# A minibinder for a hemerythrin domain-containing protein

The starting design was a 69-residue helical minibinder that lay with its first and third helices against a hemerythrin domain-containing protein from Luteipulveratus sp. YIM 133132. All structures here were modeled, so every effect on binding is a prediction and none is a measurement.

Target sequence: MAAVTAVALQDLKSELSSQHQQIRAMLRSVATSSGAPRAEAFDQLRTFLAVHEAAEQEHLHPIPRADGGQDVPLIDERVSEEDDAAAGMTRLEALDIGSDAFSTAFAPWADAVTAHTEAEEHQEIPALQGLVDEDAVTAATAQLRRVPHLADSTRTAEPFADQLKRARREFREDD

Starting binder sequence: DDDDDDDDLRWSRYLFKFLRKRYRRLAKEDPEKAERVRPAYEYARRNYGGDDPEAFEEAVDELSRLLYQ

Predicted starting complex, target first:
Amino acid sequence: MAAVTAVALQDLKSELSSQHQQIRAMLRSVATSSGAPRAEAFDQLRTFLAVHEAAEQEHLHPIPRADGGQDVPLIDERVSEEDDAAAGMTRLEALDIGSDAFSTAFAPWADAVTAHTEAEEHQEIPALQGLVDEDAVTAATAQLRRVPHLADSTRTAEPFADQLKRARREFREDD
Amino acid sequence: DDDDDDDDLRWSRYLFKFLRKRYRRLAKEDPEKAERVRPAYEYARRNYGGDDPEAFEEAVDELSRLLYQ
Repeated sequence: MAAVTAVALQDLKSELSSQHQQIRAMLRSVATSSGAPRAEAFDQLRTFLAVHEAAEQEHLHPIPRADGGQDVPLIDERVSEEDDAAAGMTRLEALDIGSDAFSTAFAPWADAVTAHTEAEEHQEIPALQGLVDEDAVTAATAQLRRVPHLADSTRTAEPFADQLKRARREFREDD
Repeated sequence: DDDDDDDDLRWSRYLFKFLRKRYRRLAKEDPEKAERVRPAYEYARRNYGGDDPEAFEEAVDELSRLLYQ
């Protein structure tokens, strides 16, 4: 097995960071809009996040878990955060998007999503440096690169949980 | 129904841990404001893992409102 090169790791980090910047922009779009524009921004965010997290769950998080080493608890924490965010999204989906209740609930949820993306970049990605499976890292980058197109072509108002399940199936079936 | 209640509690538990970090930072950076928020923080903390999930969820929502003012 080949050791992970600096180039392969940088490519993965660059793609992940680019998608996290898109998520943060969508979070801001929801926070600063109202009415129909907010509904459209929320649909965009919901689908992009579902596709993005599906790619991570199927192709990124398994890499350090397969190593079975000291980093498994850090990955478990990242996955637990994704489950927690999904629960928060279910709560947001039940609120009237034009209400003060939605705005009040969205702010801390968005901060939690942002903190999660920062933890992936600053903790999970560096943990890959010590691994010996460059092919897995290169494959993860290729799968992440599919996220923007898939999210754009599948955007819908369906519940996040349904979109996540469908997206995970999509990423598994291409194997 | 039951799934929605489980999601609300799961989210409130996670949110409380996130808000606790924000509260601890506030205590260092603006102790006067942190002192005003402290009753809401302590109430949420006492209800974490307790027998009254609705009280906990409401306490967490109030704490969130105060910290995001």

On binder helix 1, W11 covered target D84, A87, G88, R91, W109 and A112, and Y14 lay against E81, D84 and A112. Binder L15 met target P108, F18 met A112 and A115, and D7 touched A87. On helix 3, binder Y68 rested against target A107, P108 and D111, hydrogen bonding to D111. Salt bridges joined binder R10 to target D83 and D84, R22 to D111, and D61 to R91.

Each trial made replacements in the binder and was compared with the parent sequence, the best design up to that point.

## Trial 1: S64P + Y68N

S64P + Y68N was predicted to be severely damaging, and the model could not place the variant reliably. Binder S64 had only grazed target P108, but proline lacks the backbone NH that a helix needs. Asparagine was probably too short to replace Y68 across target A107, P108 and D111. Either replacement could have been responsible.

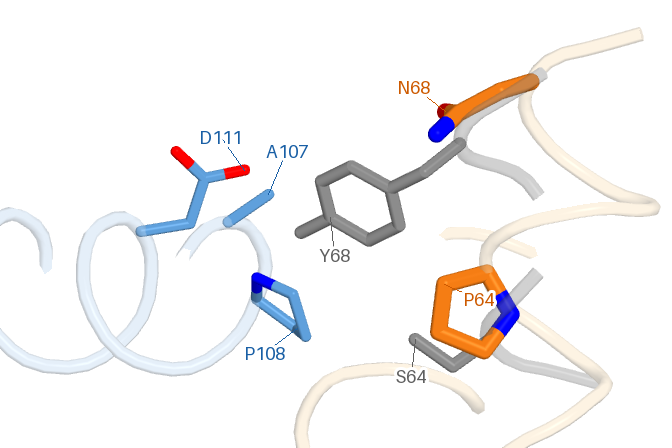
Y68N and S64P, overlaid on the parent's pose near target A107, P108 and D111, with old side chains gray, new ones orange and target residues blue. Each close-up shows one of several predicted models, with close polar atoms joined by dashes; some don't hold up in repeat predictions, and the text doesn't count them.

## Trial 2: W11M + Y14H + D61H

By the model, W11M + Y14H + D61H was far less likely to bind, and no dependable complex emerged. Flexible methionine and polar histidine replaced the helix 1 rings that had covered the target around G88 and A112. D61H also removed the charge paired with target R91. The effects could not be separated.

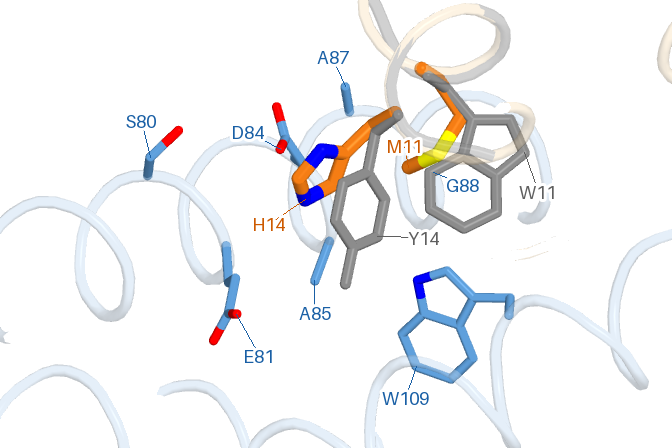
W11M and Y14H, overlaid on the parent's pose near target E81, D84, G88 and W109.

## Trial 3: L15Q + F18M + Y68F

The combination L15Q + F18M + Y68F was predicted to be very damaging, leaving the binder's position uncertain. It put a polar amide where leucine had met target P108, removed the ring over A112 and A115, and deleted the hydroxyl available to bond with D111. Several modest losses may have added up.

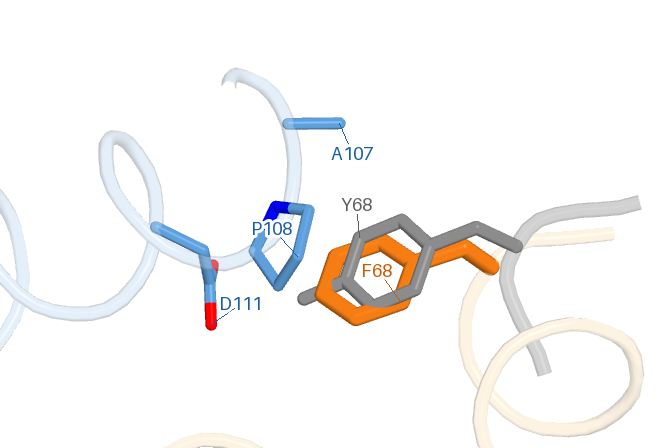
Y68F beside target A107, P108 and D111.

## Trial 4: L15Y + D61N + Y68F

L15Y + D61N + Y68F made binding much less likely, by the model, and gave no credible placement. Tyrosine may have been too bulky beside target P108, and asparagine could not keep the salt bridge to R91. Y68F again had companions, so the value of the tyrosine hydroxyl remained unresolved.

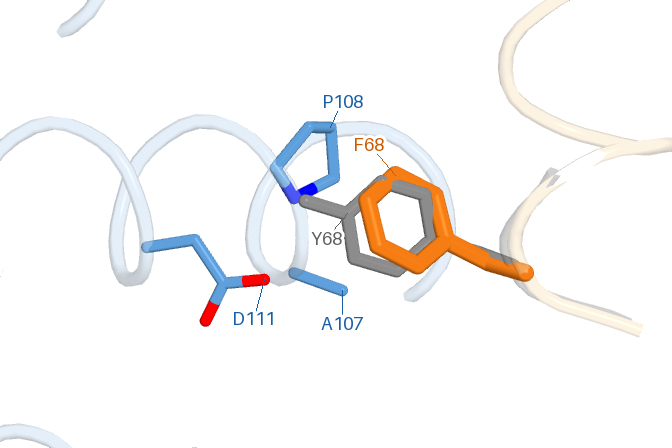
Y68F, overlaid on the parent's pose near target A107, P108 and D111.

## Trial 5: R10A + L15I

R10A + L15I was predicted to be damaging, and its docking was uncertain. Alanine could not reproduce the salt bridges from binder R10 to target D83 and D84. Isoleucine kept position 15 hydrophobic, but it branches closer to the backbone than leucine and may have fitted target P108 less well.

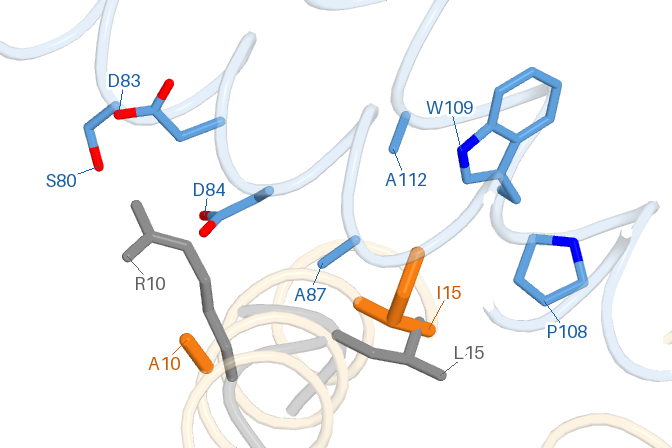
R10A and L15I near target D83, D84, A87 and P108.

## Trial 6: W11F + Y14F + D61S

With W11F + Y14F + D61S, the binder was far more likely to bind, by the model, and this variant became the parent sequence. F11 kept target G88 and R91 and reached A105, giving up tryptophan's other contacts. F14 kept D84 and A112 but left E81. S61 lost the salt bridge to R91 and only brushed T104.

Unchanged binder residues also shifted. D8 paired with target R91, and L15 extended to A105 and W109, while D7 left A87 and F18 left A115. The smaller ring at position 11 may have let helix 1 settle differently, although no single replacement could be credited.

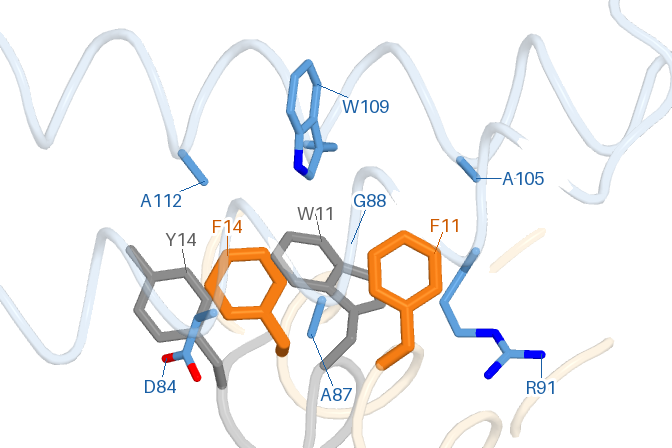
W11F and Y14F among target D84, G88, R91, A105, W109 and A112.

## Trial 7: F11M + Y68K

The model rated F11M + Y68K as highly damaging and found no trustworthy arrangement. Both replacements exchanged a ring for a flexible chain. Target G88 has no side chain, so the surface there plausibly suited the flat face of F11. Lysine could in principle pair with target D111, but would cover A107 and P108 poorly.

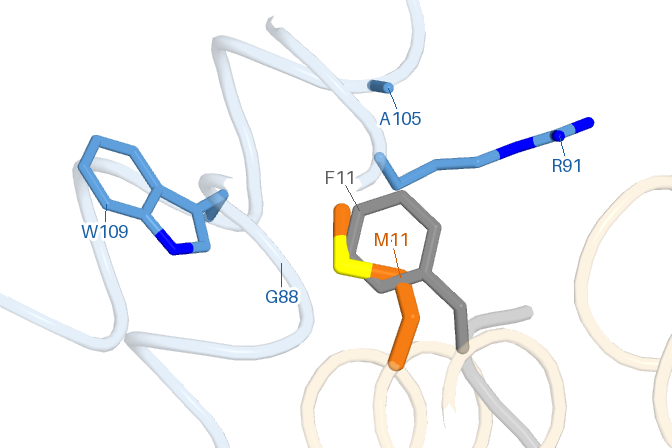
F11M beside target G88, R91, A105 and W109.

## Trial 8: R10Q + Y68K

R10Q + Y68K was also far less likely to bind, by the model, with no settled complex. In this parent sequence, binder R10 made only a glancing contact with target D84. Suspicion therefore fell mainly on the loss of Y68 and its hydrogen bond to target D111, though R10Q was not tested alone.

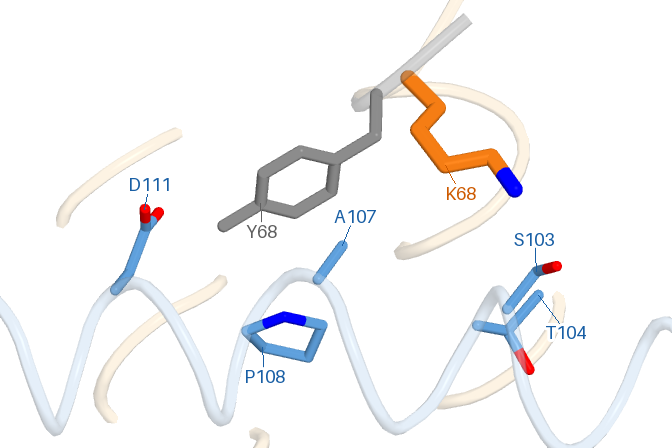
Y68K, overlaid on the parent's pose near target A107, P108 and D111.

## Trial 9: Y68I

On its own, Y68I was predicted to be severely damaging, and the binder could no longer be positioned with confidence. Isoleucine offered neither a flat ring for target A107 and P108 nor a hydrogen bond for D111. This isolated replacement indicated that hydrophobicity alone was insufficient at position 68.

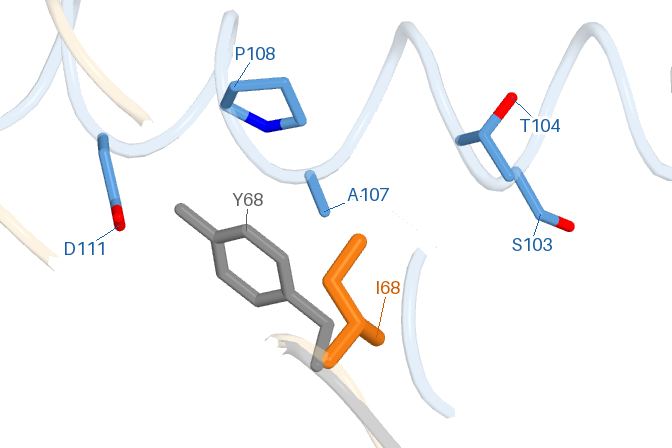
Y68I, overlaid on the parent's pose near target A107, P108 and D111.

## Trial 10: F14E + S61A

A large drop in the modeled likelihood of binding followed F14E + S61A, and the docking became unreliable. Binder F14 had lain against target D84 and A112, so glutamate would bring negative charge near an aspartate while removing nonpolar cover. That seemed the likelier cause, since S61 had scarcely reached target T104.

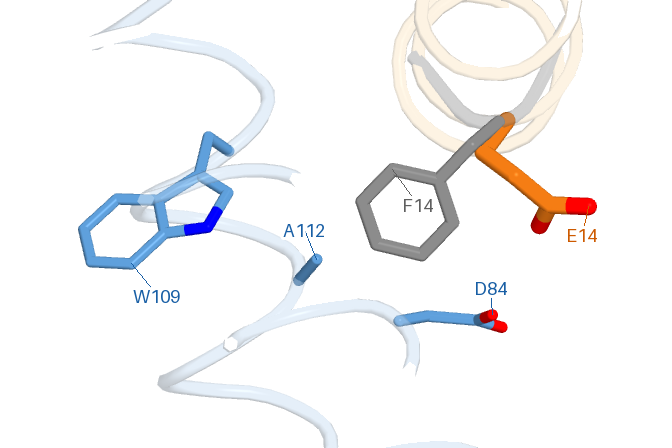
F14E, overlaid on the parent's pose near target D84, W109 and A112.

## Trial 11: R10Y + R22Q + R65S

R10Y + R22Q + R65S was predicted to be strongly damaging and yielded no convincing complex. Binder R22 had formed a salt bridge with target D111, R65 had leaned on T104, and R10 had skimmed D84. Removing these arginines also made the binder more negative, which may have disfavored an acidic target.

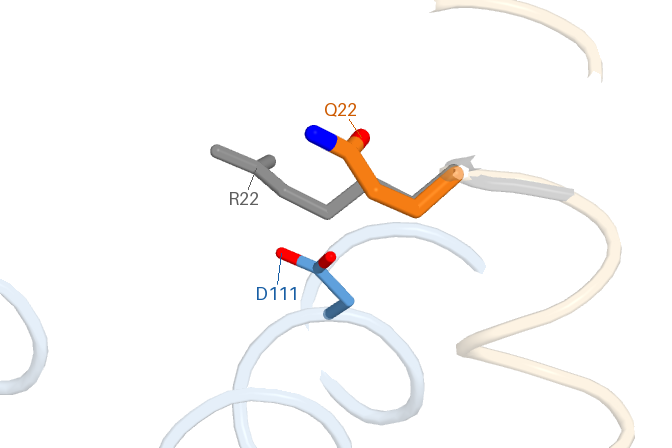
R22Q, overlaid on the parent's pose near target D111.

## Trial 12: L15P

L15P left the binder much less likely to bind, by the model, and without a reliable placement. Leucine had filled the space among target A105, P108 and W109. Proline would shorten that reach and probably distort helix 1, so the result could reflect folding as well as contact.

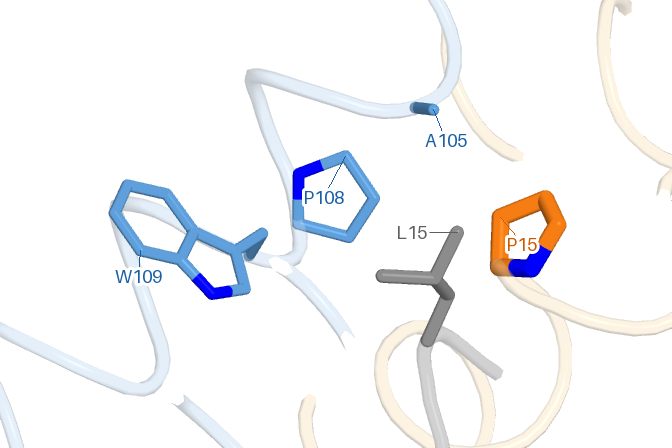
L15P beside target A105, P108 and W109.

## Trial 13: D8Q

D8Q was predicted to be advantageous and was carried into the parent sequence. The salt bridge from binder D8 to target R91 gave way to a hydrogen bond, and Q8 also lay against the arginine. The longer, neutral side chain may have fitted better, or eased repulsion within the binder's aspartate-rich N-terminus.

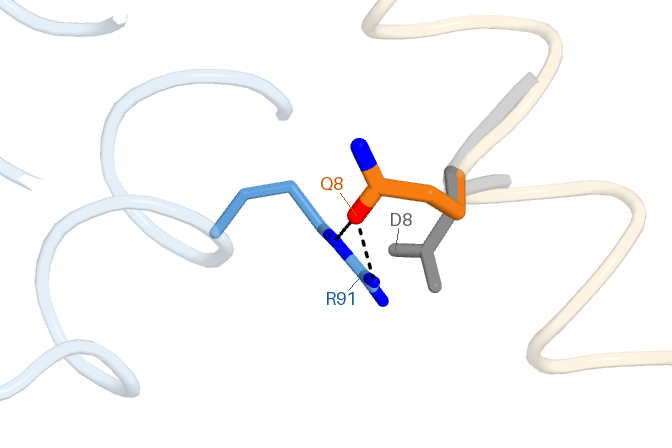
D8Q beside target R91.

## Trial 14: R22N + Y68L

The pair R22N + Y68L was predicted to do heavy damage, and the model settled on no clear docking. Both original residues had engaged target D111, R22 through a salt bridge and Y68 through a hydrogen bond. Neither interaction could be kept in that form, and leucine lacked the ring that had covered A107 and P108.

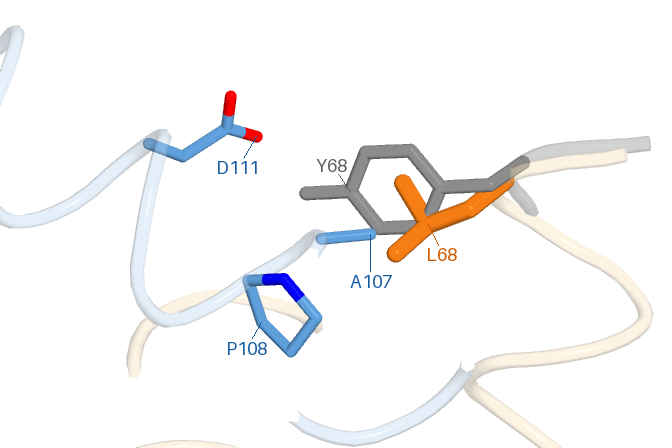
Y68L, overlaid on the parent's pose near target A107, P108 and D111.

## Trial 15: D7E + F56L

D7E + F56L was more likely to bind, by the model, and became the parent sequence. Binder D7 had hardly reached target R91, whereas E7, longer by a methylene group, formed a salt bridge with it. Binder D4 gained one with R91 as well. Position 56 had no persistent target contact before or after, so the contacts pointed to D7E, although an indirect contribution from F56L remained possible.

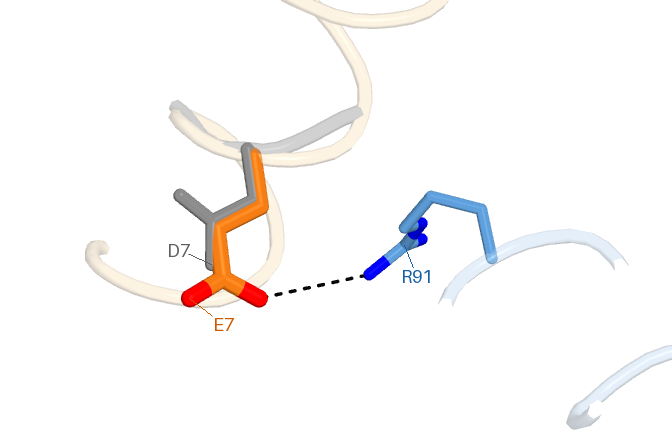
D7E beside target R91.

## Trial 16: F14Y

F14Y was predicted to be tolerated, with essentially no change, and the parent sequence was retained. Either ring lay against target D84 and A112, so the hydroxyl appeared to matter little. This reversal also suggested that the gain in trial 6 owed more to W11F or D61S than to Y14F.

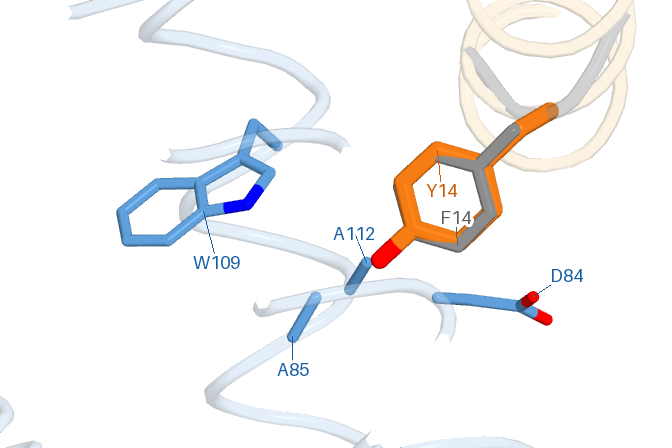
F14Y near target D84, A85, W109 and A112.

## Trial 17: E7H + R65Y

By the model, E7H + R65Y was far less likely to bind. H7 lost the salt bridge to target R91 and made no lasting contact, and neighboring binder Q8 lost its hydrogen bond to R91. Y65 only grazed target T104, against which arginine had rested. Contacts thus weakened on both helices, and either replacement could have dominated.

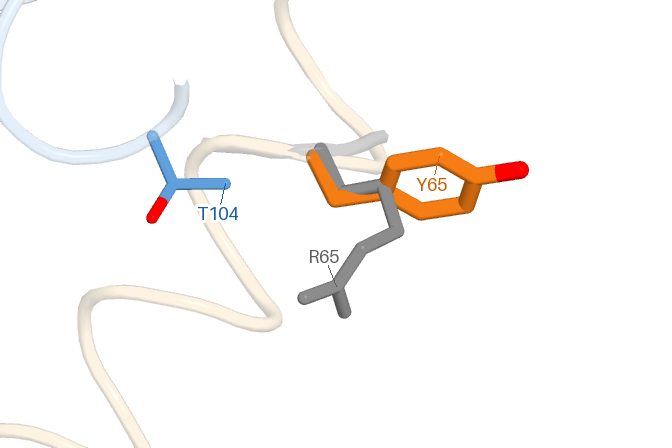
R65Y beside target T104.

## The resulting design

The best design came from trial 15 and carried D7E + D8Q + W11F + Y14F + F56L + D61S. It had a confidently modeled interface and was predicted to be far more likely to bind than the starting design.

Final binder sequence: DDDDDDEQLRFSRFLFKFLRKRYRRLAKEDPEKAERVRPAYEYARRNYGGDDPEALEEAVSELSRLLYQ

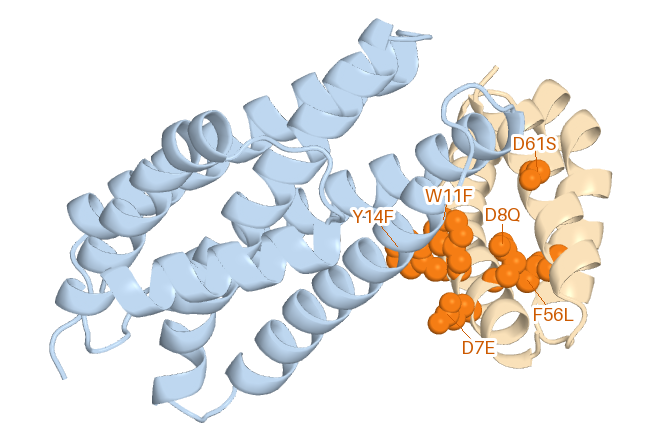
The whole final complex, with the target pale blue, the binder pale orange and side chains that differ from the start as orange spheres.

## What the predictions favored for this target

The predictions favored a nonpolar center on binder helix 1, over a helical target surface rich in small residues. F11 covered target G88, R91 and A105, and L15 fitted among A105, P108 and W109. F18 met A112 and L19 met P108. Position 14 accepted either phenylalanine or tyrosine against D84 and A112.

Polar groups flanked this center. Target R91 was best served by acidic side chains at binder positions 4 and 7, with glutamine at 8. Target D111 was held by binder R22 and by Y68, whose ring also covered A107 and P108. Near target T104, binder S61 and S64 supplied hydrogen bonds, the latter to the backbone, and R65 added side-chain contact.

The clearest things to avoid, by the model, were isoleucine in place of Y68 and proline in place of L15, each very damaging alone. Every other variant lacking Y68 or L15 also fared worse. So did those with nonaromatic residues at 11, histidine or glutamate at 14, or no arginine at 22, though those warnings rested on combined replacements.